The target is the arsenical resistance operon trans-acting repressor ArsD from Eubacterium.

Target sequence: MKVLELFEPAAIDVSDEDARVDAVIQALVNAGETVKRYDIIGMKKDFAENEMVENLLDAEGPEVLPITLIDGVLVKQGGYPSNTEIANWFGITEDTIAACCRASGKGCGSCGGCGGKHES

Starting minibinder sequence: SPEARRTRELEARLRRALADFRAAIERVRPGEPEKLRSPAYRAYMALVHLGVESPPDPPHSDFFLNPTIAEARDFLGELEEAFREWLRAQ

Modelled complex:
Amino acid sequence: MKVLELFEPAAIDVSDEDARVDAVIQALVNAGETVKRYDIIGMKKDFAENEMVENLLDAEGPEVLPITLIDGVLVKQGGYPSNTEIANWFGITEDTIAACCRASGKGCGSCGGCGGKHES
Amino acid sequence: SPEARRTRELEARLRRALADFRAAIERVRPGEPEKLRSPAYRAYMALVHLGVESPPDPPHSDFFLNPTIAEARDFLGELEEAFREWLRAQ
């Protein structure tokens, strides 16, 4: 089990990328993984408490957002994680993620069947 | 006390960040608003680190990546007022 922490530039407007990210994160949560999301405005205190994230932003500026940590280790900056990256980091298949997203129709908000192939 | 020393350190960081943000606004050319990204972010987060209860929100959700000079000037004023309010409460 790993903890994914996502530090984001702001509350996300609805877009295809926003929907994909929401879906893949929901697939992780449904699989029993822990995901924590921190946007710079709504979760400013949690932003301020992470020294690695703070140092990176101080050195390189807000363009490094979004930032992804896994178990406190920087794994990506300057973009949201792809489905392939998530699959590799967590040892789940892209097919499992895609199945969860298809089942939901709009994202993985109701991905009750996402673990079907994985559990068999 | 360790708490008082930490607070004084955070206050000093905020004073520097506000001064840097003000200086960046004064120096920025009209075609270079992206140079305000880091100073604005640092001043905002320095205020958050100080423990201000209700730090002012930026003017819009995209501000830290796409500030305008006018927006940055207004935001600096809000951060400075929040700092003055915090100082009065001490």

All structures and binding effects here are model predictions, so experiments might show something different.

The first candidate carries S61P, and predicted binding is unchanged. Ser61 lies in a binder loop and only grazes the target's Pro9, Ala10, Ala11 and Ile41. Proline settles against Ala10, but this small nonpolar contact brings no evident benefit. The starting design remains the template, the best design so far, on which each new candidate is built and against which it is judged.

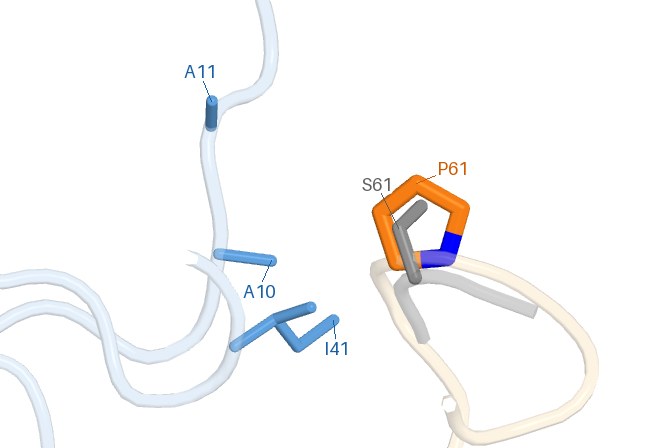
S61P beside the target's Ala10, Ala11 and Ile41, with the old side chain in gray, the new one in orange and target residues in blue. Throughout, dashed lines are the polar contacts of just the one model drawn; the description keeps to bonds found in a majority of the models.

With P58A, in the same loop, predicted affinity falls. The binder's Pro58 rests against the target's Ile41, whereas the alanine variant cannot be placed on the target with confidence. Proline offers a nonpolar ring and also restricts the backbone, so alanine may give up both some packing and some of the loop's shape.

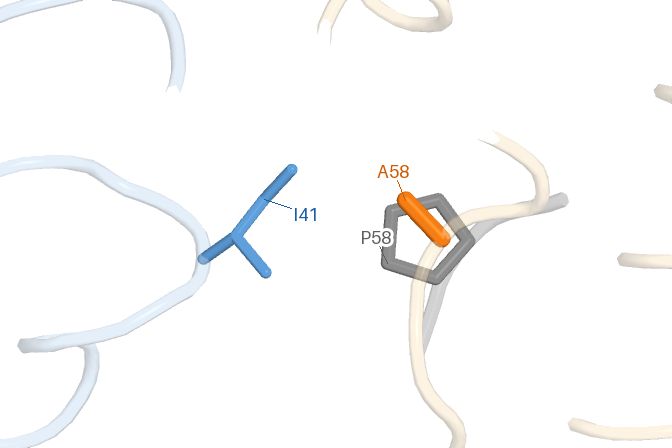
P58A shown with the target's Ile41.

The triple mutation M45I/S61M/L65V gives a far poorer predicted binder. In the template, Met45 on the second helix lies against the target's Phe47 and Ala48, and Leu65 in the loop meets the target's Pro9 and Pro62, while Ser61 makes little contact. No reliable arrangement emerges for the variant. Isoleucine and valine branch close to the backbone and may not reach as far as the residues they replace, but no single mutation can be blamed.

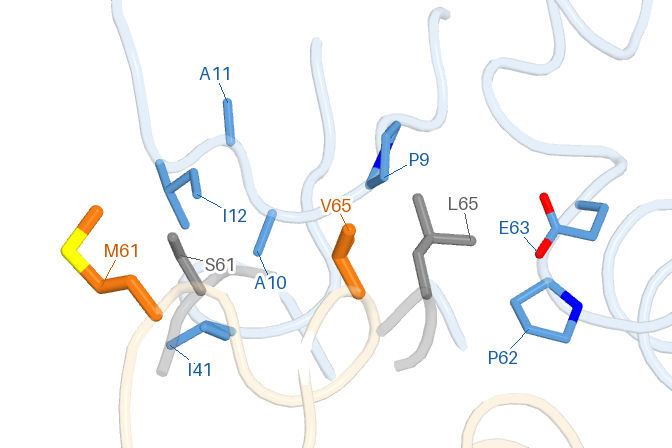
S61M and L65V among the target's Pro9, Ala10, Ala11, Ile12, Ile41, Pro62 and Glu63.

Next comes V48Q, which is expected to be a much weaker binder. Val48, on the binder's second helix, packs against the target's Lys44. Although lysine ends in a charge, its long hydrocarbon stem is a good partner for a nonpolar side chain. The longer, polar glutamine probably suits that surface less well, though the modelled complex is too uncertain to show it.

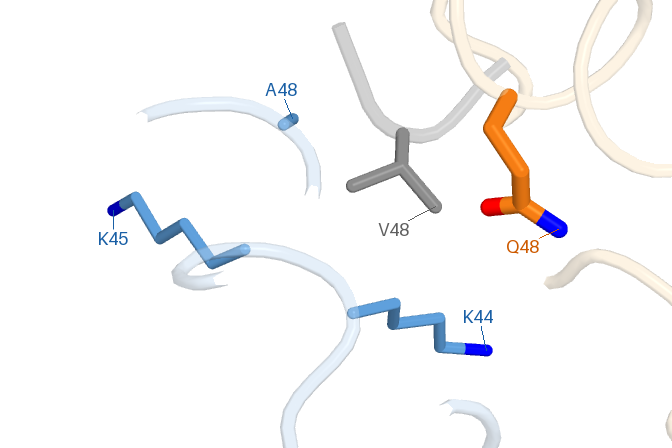
V48Q near the target's Lys44, Lys45 and Ala48.

P58F sharply reduces predicted binding. Phenylalanine is hydrophobic and might in principle take over proline's contact with the target's Ile41, yet the variant has no dependable docking position. Taken with the alanine result, this suggests that the site depends on proline's compact shape or backbone constraint, and that nonpolar character alone is not enough.

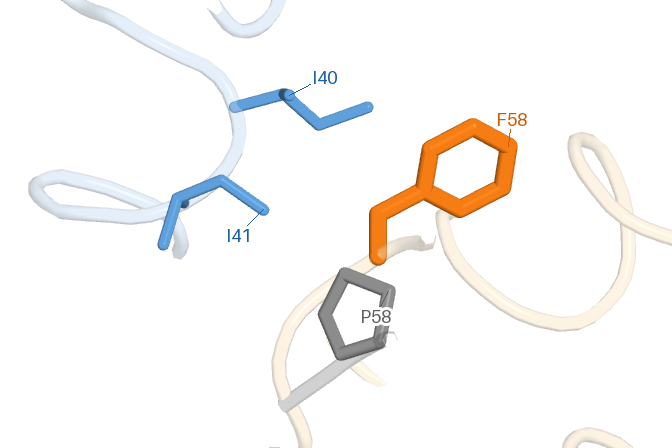
P58F alongside the target's Ile40 and Ile41.

When the binder takes V48K, predicted affinity falls steeply. The valine that leaned on the target's Lys44 becomes a long, positively charged residue, and the binding geometry becomes uncertain. Repulsion from Lys44 could contribute, but neutral glutamine also fares badly here. The simpler inference is that both remove a compact nonpolar contact.

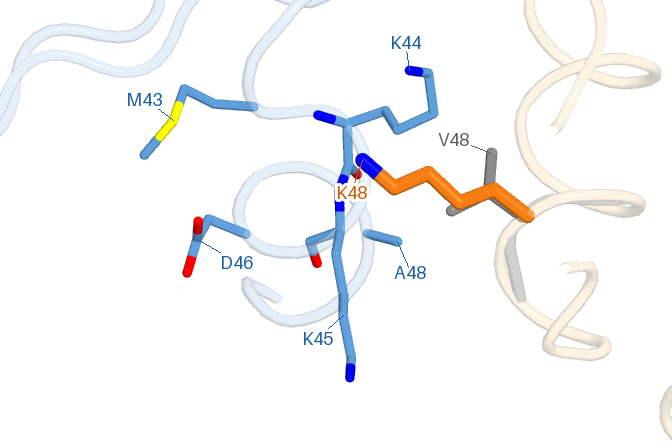
V48K, with the variant laid onto the template's pose, near the target's Met43, Lys44, Lys45, Asp46 and Ala48.

The S38N candidate is inferior by the score. Ser38, on the binder's second helix, only brushes the target's Gly61 and Pro62, so there is little direct contact to lose. The asparagine variant yields no trustworthy complex, and the contacts do not explain the decline.

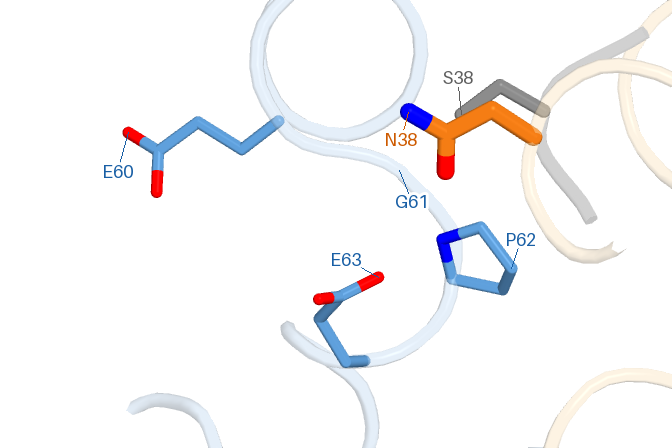
S38N facing the target's Glu60, Gly61, Pro62 and Glu63.

S61L leaves predicted binding about where it was. Like proline, leucine turns serine's glancing approach into packing against the target's Ala10. Two quite different nonpolar residues thus make the same contact to no effect, which suggests a tolerant position at the rim of the interface. The starting design is still the template.

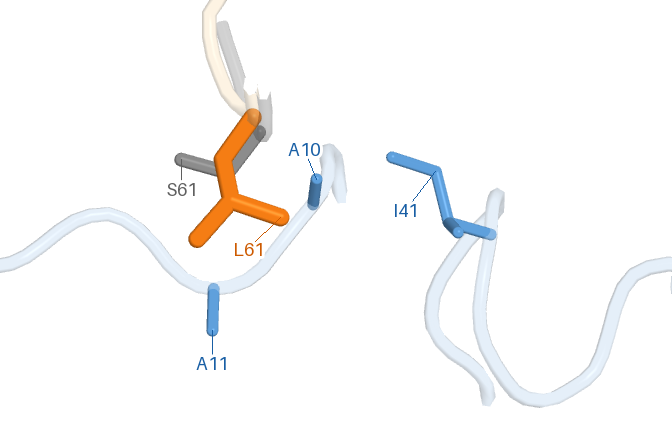
S61L next to the target's Ala10, Ala11 and Ile41.

With S38K, predicted affinity rises. Where serine hardly reached the target, lysine donates a hydrogen bond to the backbone of the target's Ala59 and lies along Glu60 and Gly61. This is the end of a target helix, a place where backbone carbonyls tend to be exposed, and the neighbourhood is acidic. A long side chain with a positive tip plausibly suits both features. This candidate becomes the template.

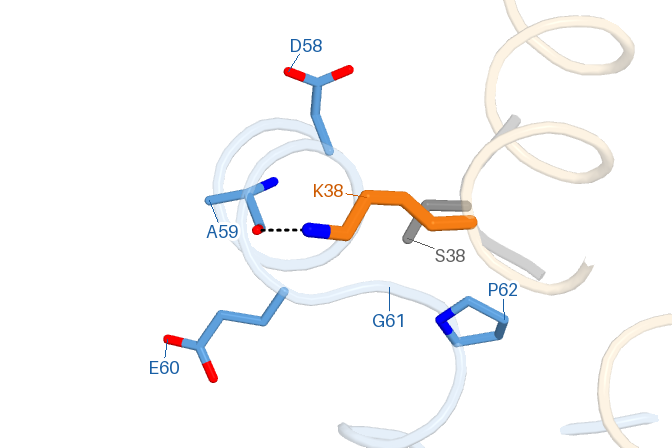
S38K with the target's Asp58, Ala59, Glu60, Gly61 and Pro62.

Adding Y44W produces a far better predicted binder. Tyr44, on the binder's second helix, packs against the target's Lys44; tryptophan keeps that contact and extends to Ile40. Its larger double ring probably covers more nonpolar surface across the isoleucine and the lysine stem. The gain comes even though the binder's Met45 loses contact with the target's Phe47, and the binder's Phe64 with Ile40. The template now carries S38K/Y44W.

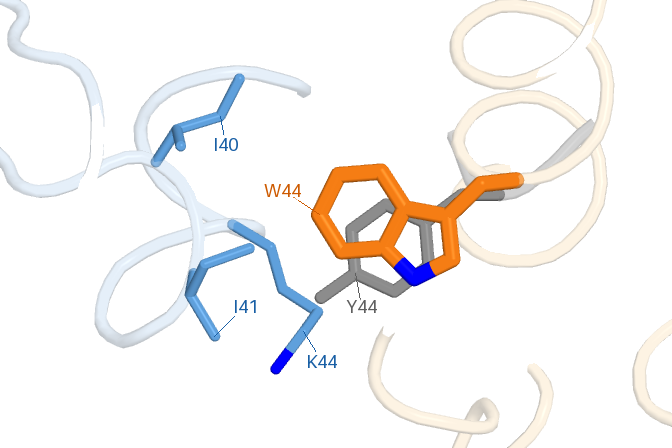
Y44W beside the target's Ile40, Ile41 and Lys44.

K38R makes no appreciable difference to predicted affinity. Arginine retains lysine's hydrogen bond to the backbone of the target's Ala59 and its packing against Glu60 and Gly61. It also bonds to the backbone of the target's Asp58, but the binder's Arg42 loses its own bond there, so this may be merely an exchange. A new contact between the binder's Asp62 and the target's Ile12 does not tip the balance, and Lys38 stays.

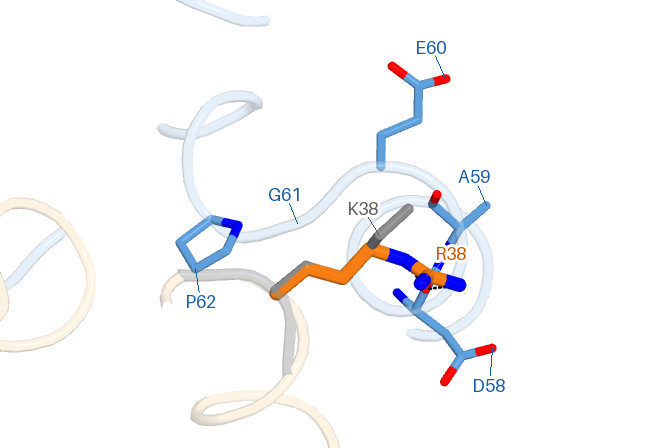
K38R along the target's stretch from Asp58 to Pro62.

The A4E candidate is level with the template by the score. Position 4 is on the binder's first helix, where neither alanine nor glutamate makes lasting contact with the target. A charge added away from the interface would be expected to matter little, and the mutation is not kept.

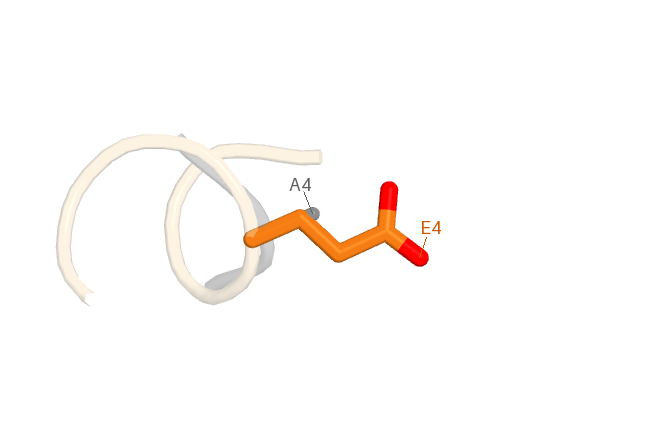
A4E on the binder, with no target residue close enough to be drawn.

Under K38Y/Y41R/F64V, predicted binding is greatly reduced. The template's Lys38 bonds to the target backbone, its Tyr41 nestles among the target's Ile40, Leu57 and Pro62, and its Phe64 also touches Pro62. The variant cannot be positioned reliably. Putting a charged arginine into the nonpolar surroundings of Tyr41 could be costly, as could losing the lysine or shrinking the phenylalanine, but these effects cannot be separated.

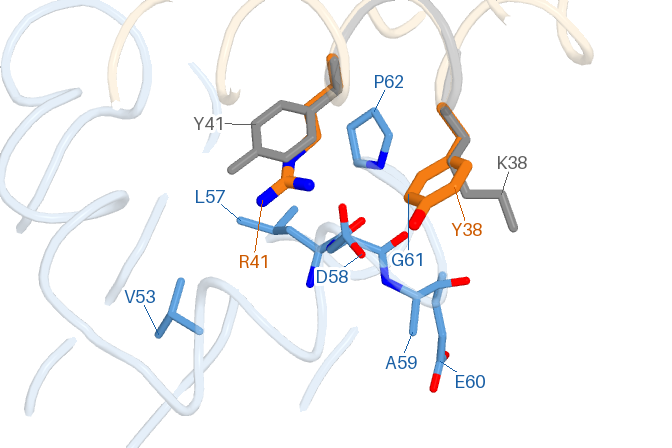
Y41R and K38Y, with the variant laid onto the template's pose, near the target's Val53 and the stretch from Leu57 to Pro62.

R37D is expected to make a much weaker binder. Arg37, on the binder's second helix, packs against the target's Pro62 and Glu63 and forms a salt bridge with the latter. Aspartate still touches Pro62 but sets a negative charge beside Glu63. The likely repulsion seems to unsettle other parts of the interface: the binder's Lys38 loses its hydrogen bond to the target's Ala59, and the binder's His49 parts from the target's Glu54.

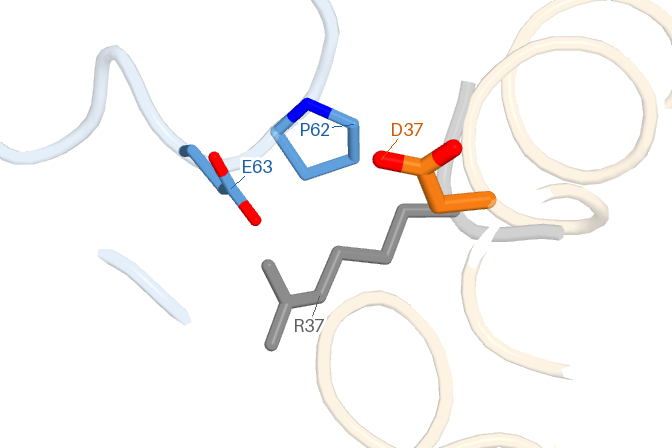
R37D opposite the target's Pro62 and Glu63.

With R37L at the same position, predicted binding is essentially unchanged. Leucine keeps the packing against the target's Pro62 and gives up the salt bridge. Other contacts shift both ways: the binder's Trp44 gains the target's Ile41, for instance, while the binder's Val48 slips off Lys44. The salt bridge therefore looks dispensable, and the aspartate penalty more likely comes from introducing a like charge. The template retains Arg37.

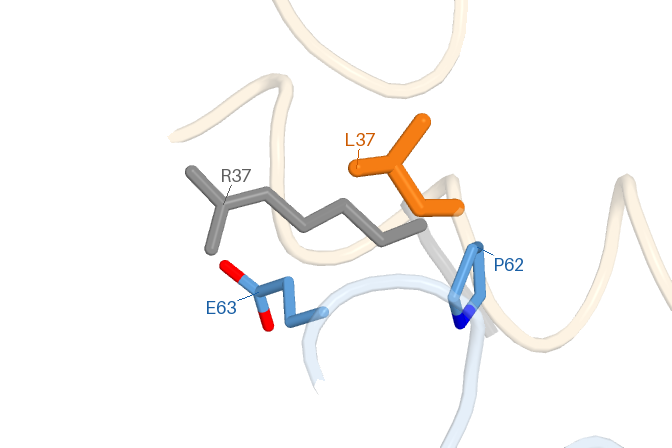
R37L shown with the target's Pro62 and Glu63.

F64Y yields a poorer predicted binder. The loop residue Phe64 rests on the target's Pro62, and tyrosine holds that contact while adding Ile41. Nearby, the binder's Asp62 picks up the target's Ile12, but the binder's Leu65 loses the target's Pro9. The hydroxyl may be awkward in this nonpolar patch or may displace the loop. In either case, added contacts do not guarantee a better prediction.

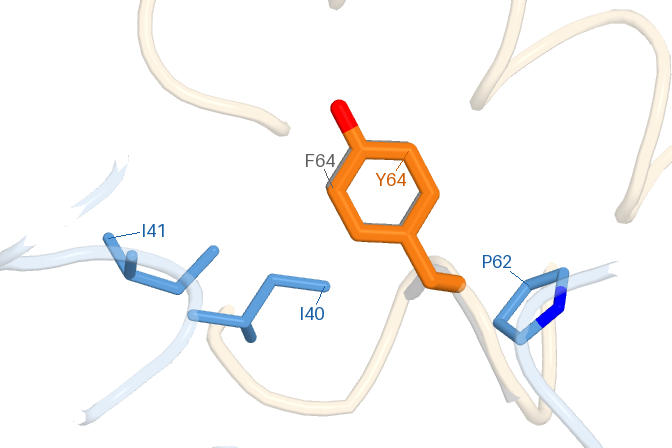
F64Y among the target's Ile40, Ile41 and Pro62.

For K38I, predicted affinity falls a long way. Isoleucine still lies against the target's Glu60 and Gly61, but its side chain cannot make lysine's hydrogen bond to the Ala59 backbone. The binder's Leu65 also trades the target's Pro9 for Glu63. Since arginine can stand in for lysine, while serine, asparagine and isoleucine all do less well, position 38 appears to need a long, positively charged hydrogen bond donor.

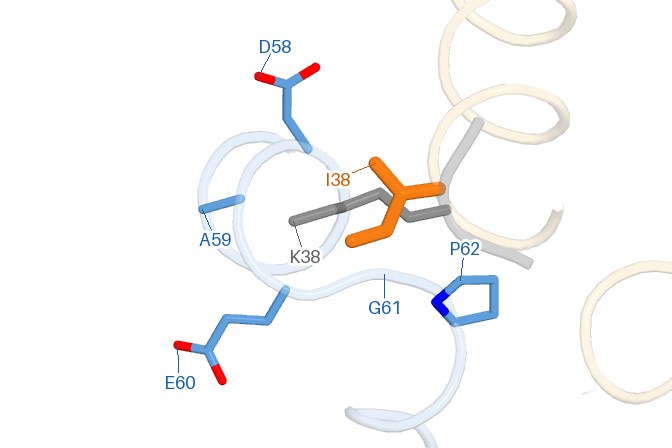
K38I beside the target's Asp58, Ala59, Glu60, Gly61 and Pro62.

The H49Q/P55V/S61P candidate is superior by the score. The binder's His49 packs against the target's Ala48 and Glu54 and hydrogen bonds to Glu54, whereas glutamine only skims them. In the loop, Val55 packs against the target's Lys44, which Pro55 scarcely reaches in the template, and Pro61 stays at the fringe, as serine did. The binder's Asp62 gains contact with the target's Ile12, and the binder's Asp57 loses its salt bridge to Lys44.

Closer nonpolar packing around that lysine is a plausible source of the gain. However, only S61P has been tried alone, with no effect on an earlier template, so the credit belongs to the set. All three mutations are carried forward.

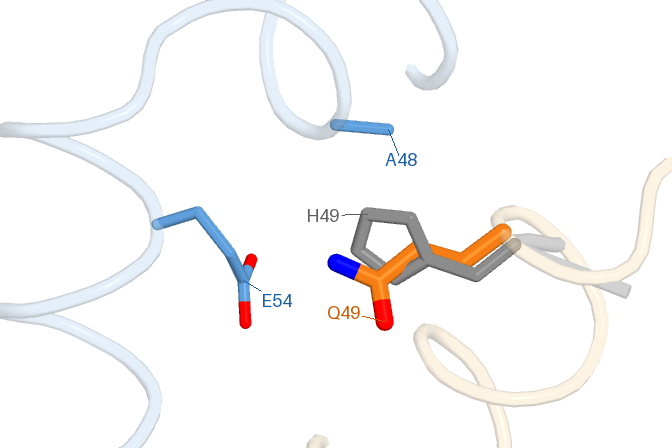
H49Q near the target's Ala48 and Glu54.

The best design of the series carries S38K/Y44W/H49Q/P55V/S61P. It is a far better predicted binder than the starting design, and its interface is modelled with confidence.

Final sequence: SPEARRTRELEARLRRALADFRAAIERVRPGEPEKLRKPAYRAWMALVQLGVESVPDPPHPDFFLNPTIAEARDFLGELEEAFREWLRAQ

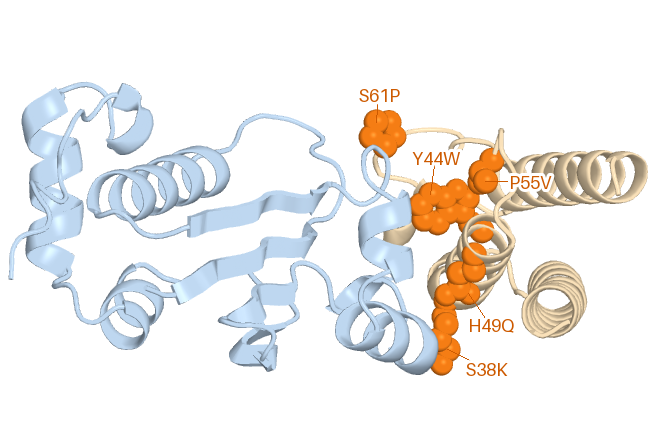
The whole final complex, with the target in pale blue, the binder in pale orange and the side chains that differ from the start as orange spheres.

Against ArsD, the predictions favor a binder that covers the target's Ile40, Ile41, Pro62 and the stem of Lys44 with well-fitted nonpolar side chains. On the binder's second helix, that means a large aromatic residue at position 44, where tryptophan gives the largest predicted gain, and a compact valine at 48. In the loop, they favor proline at 58 and phenylalanine over tyrosine at 64. The binder's Tyr41, which in the final model also hydrogen bonds to the target's Glu54, adds to this packing along with Met45, Val55 and Leu65, although these positions are varied only in combinations.

Along the target's acidic stretch from Asp58 to Glu63, the predictions favor lysine or arginine at binder position 38, long enough to bond to the Ala59 backbone. The binder's Arg42 pairs with Asp58 nearby, though its importance is untested. Binder position 37 accepts arginine or leucine, and position 61 tolerates serine, proline or leucine. The choices to avoid are a negative charge at 37, a short or nonpolar side chain at 38, a long polar or charged one at 48, and replacing the proline at 58.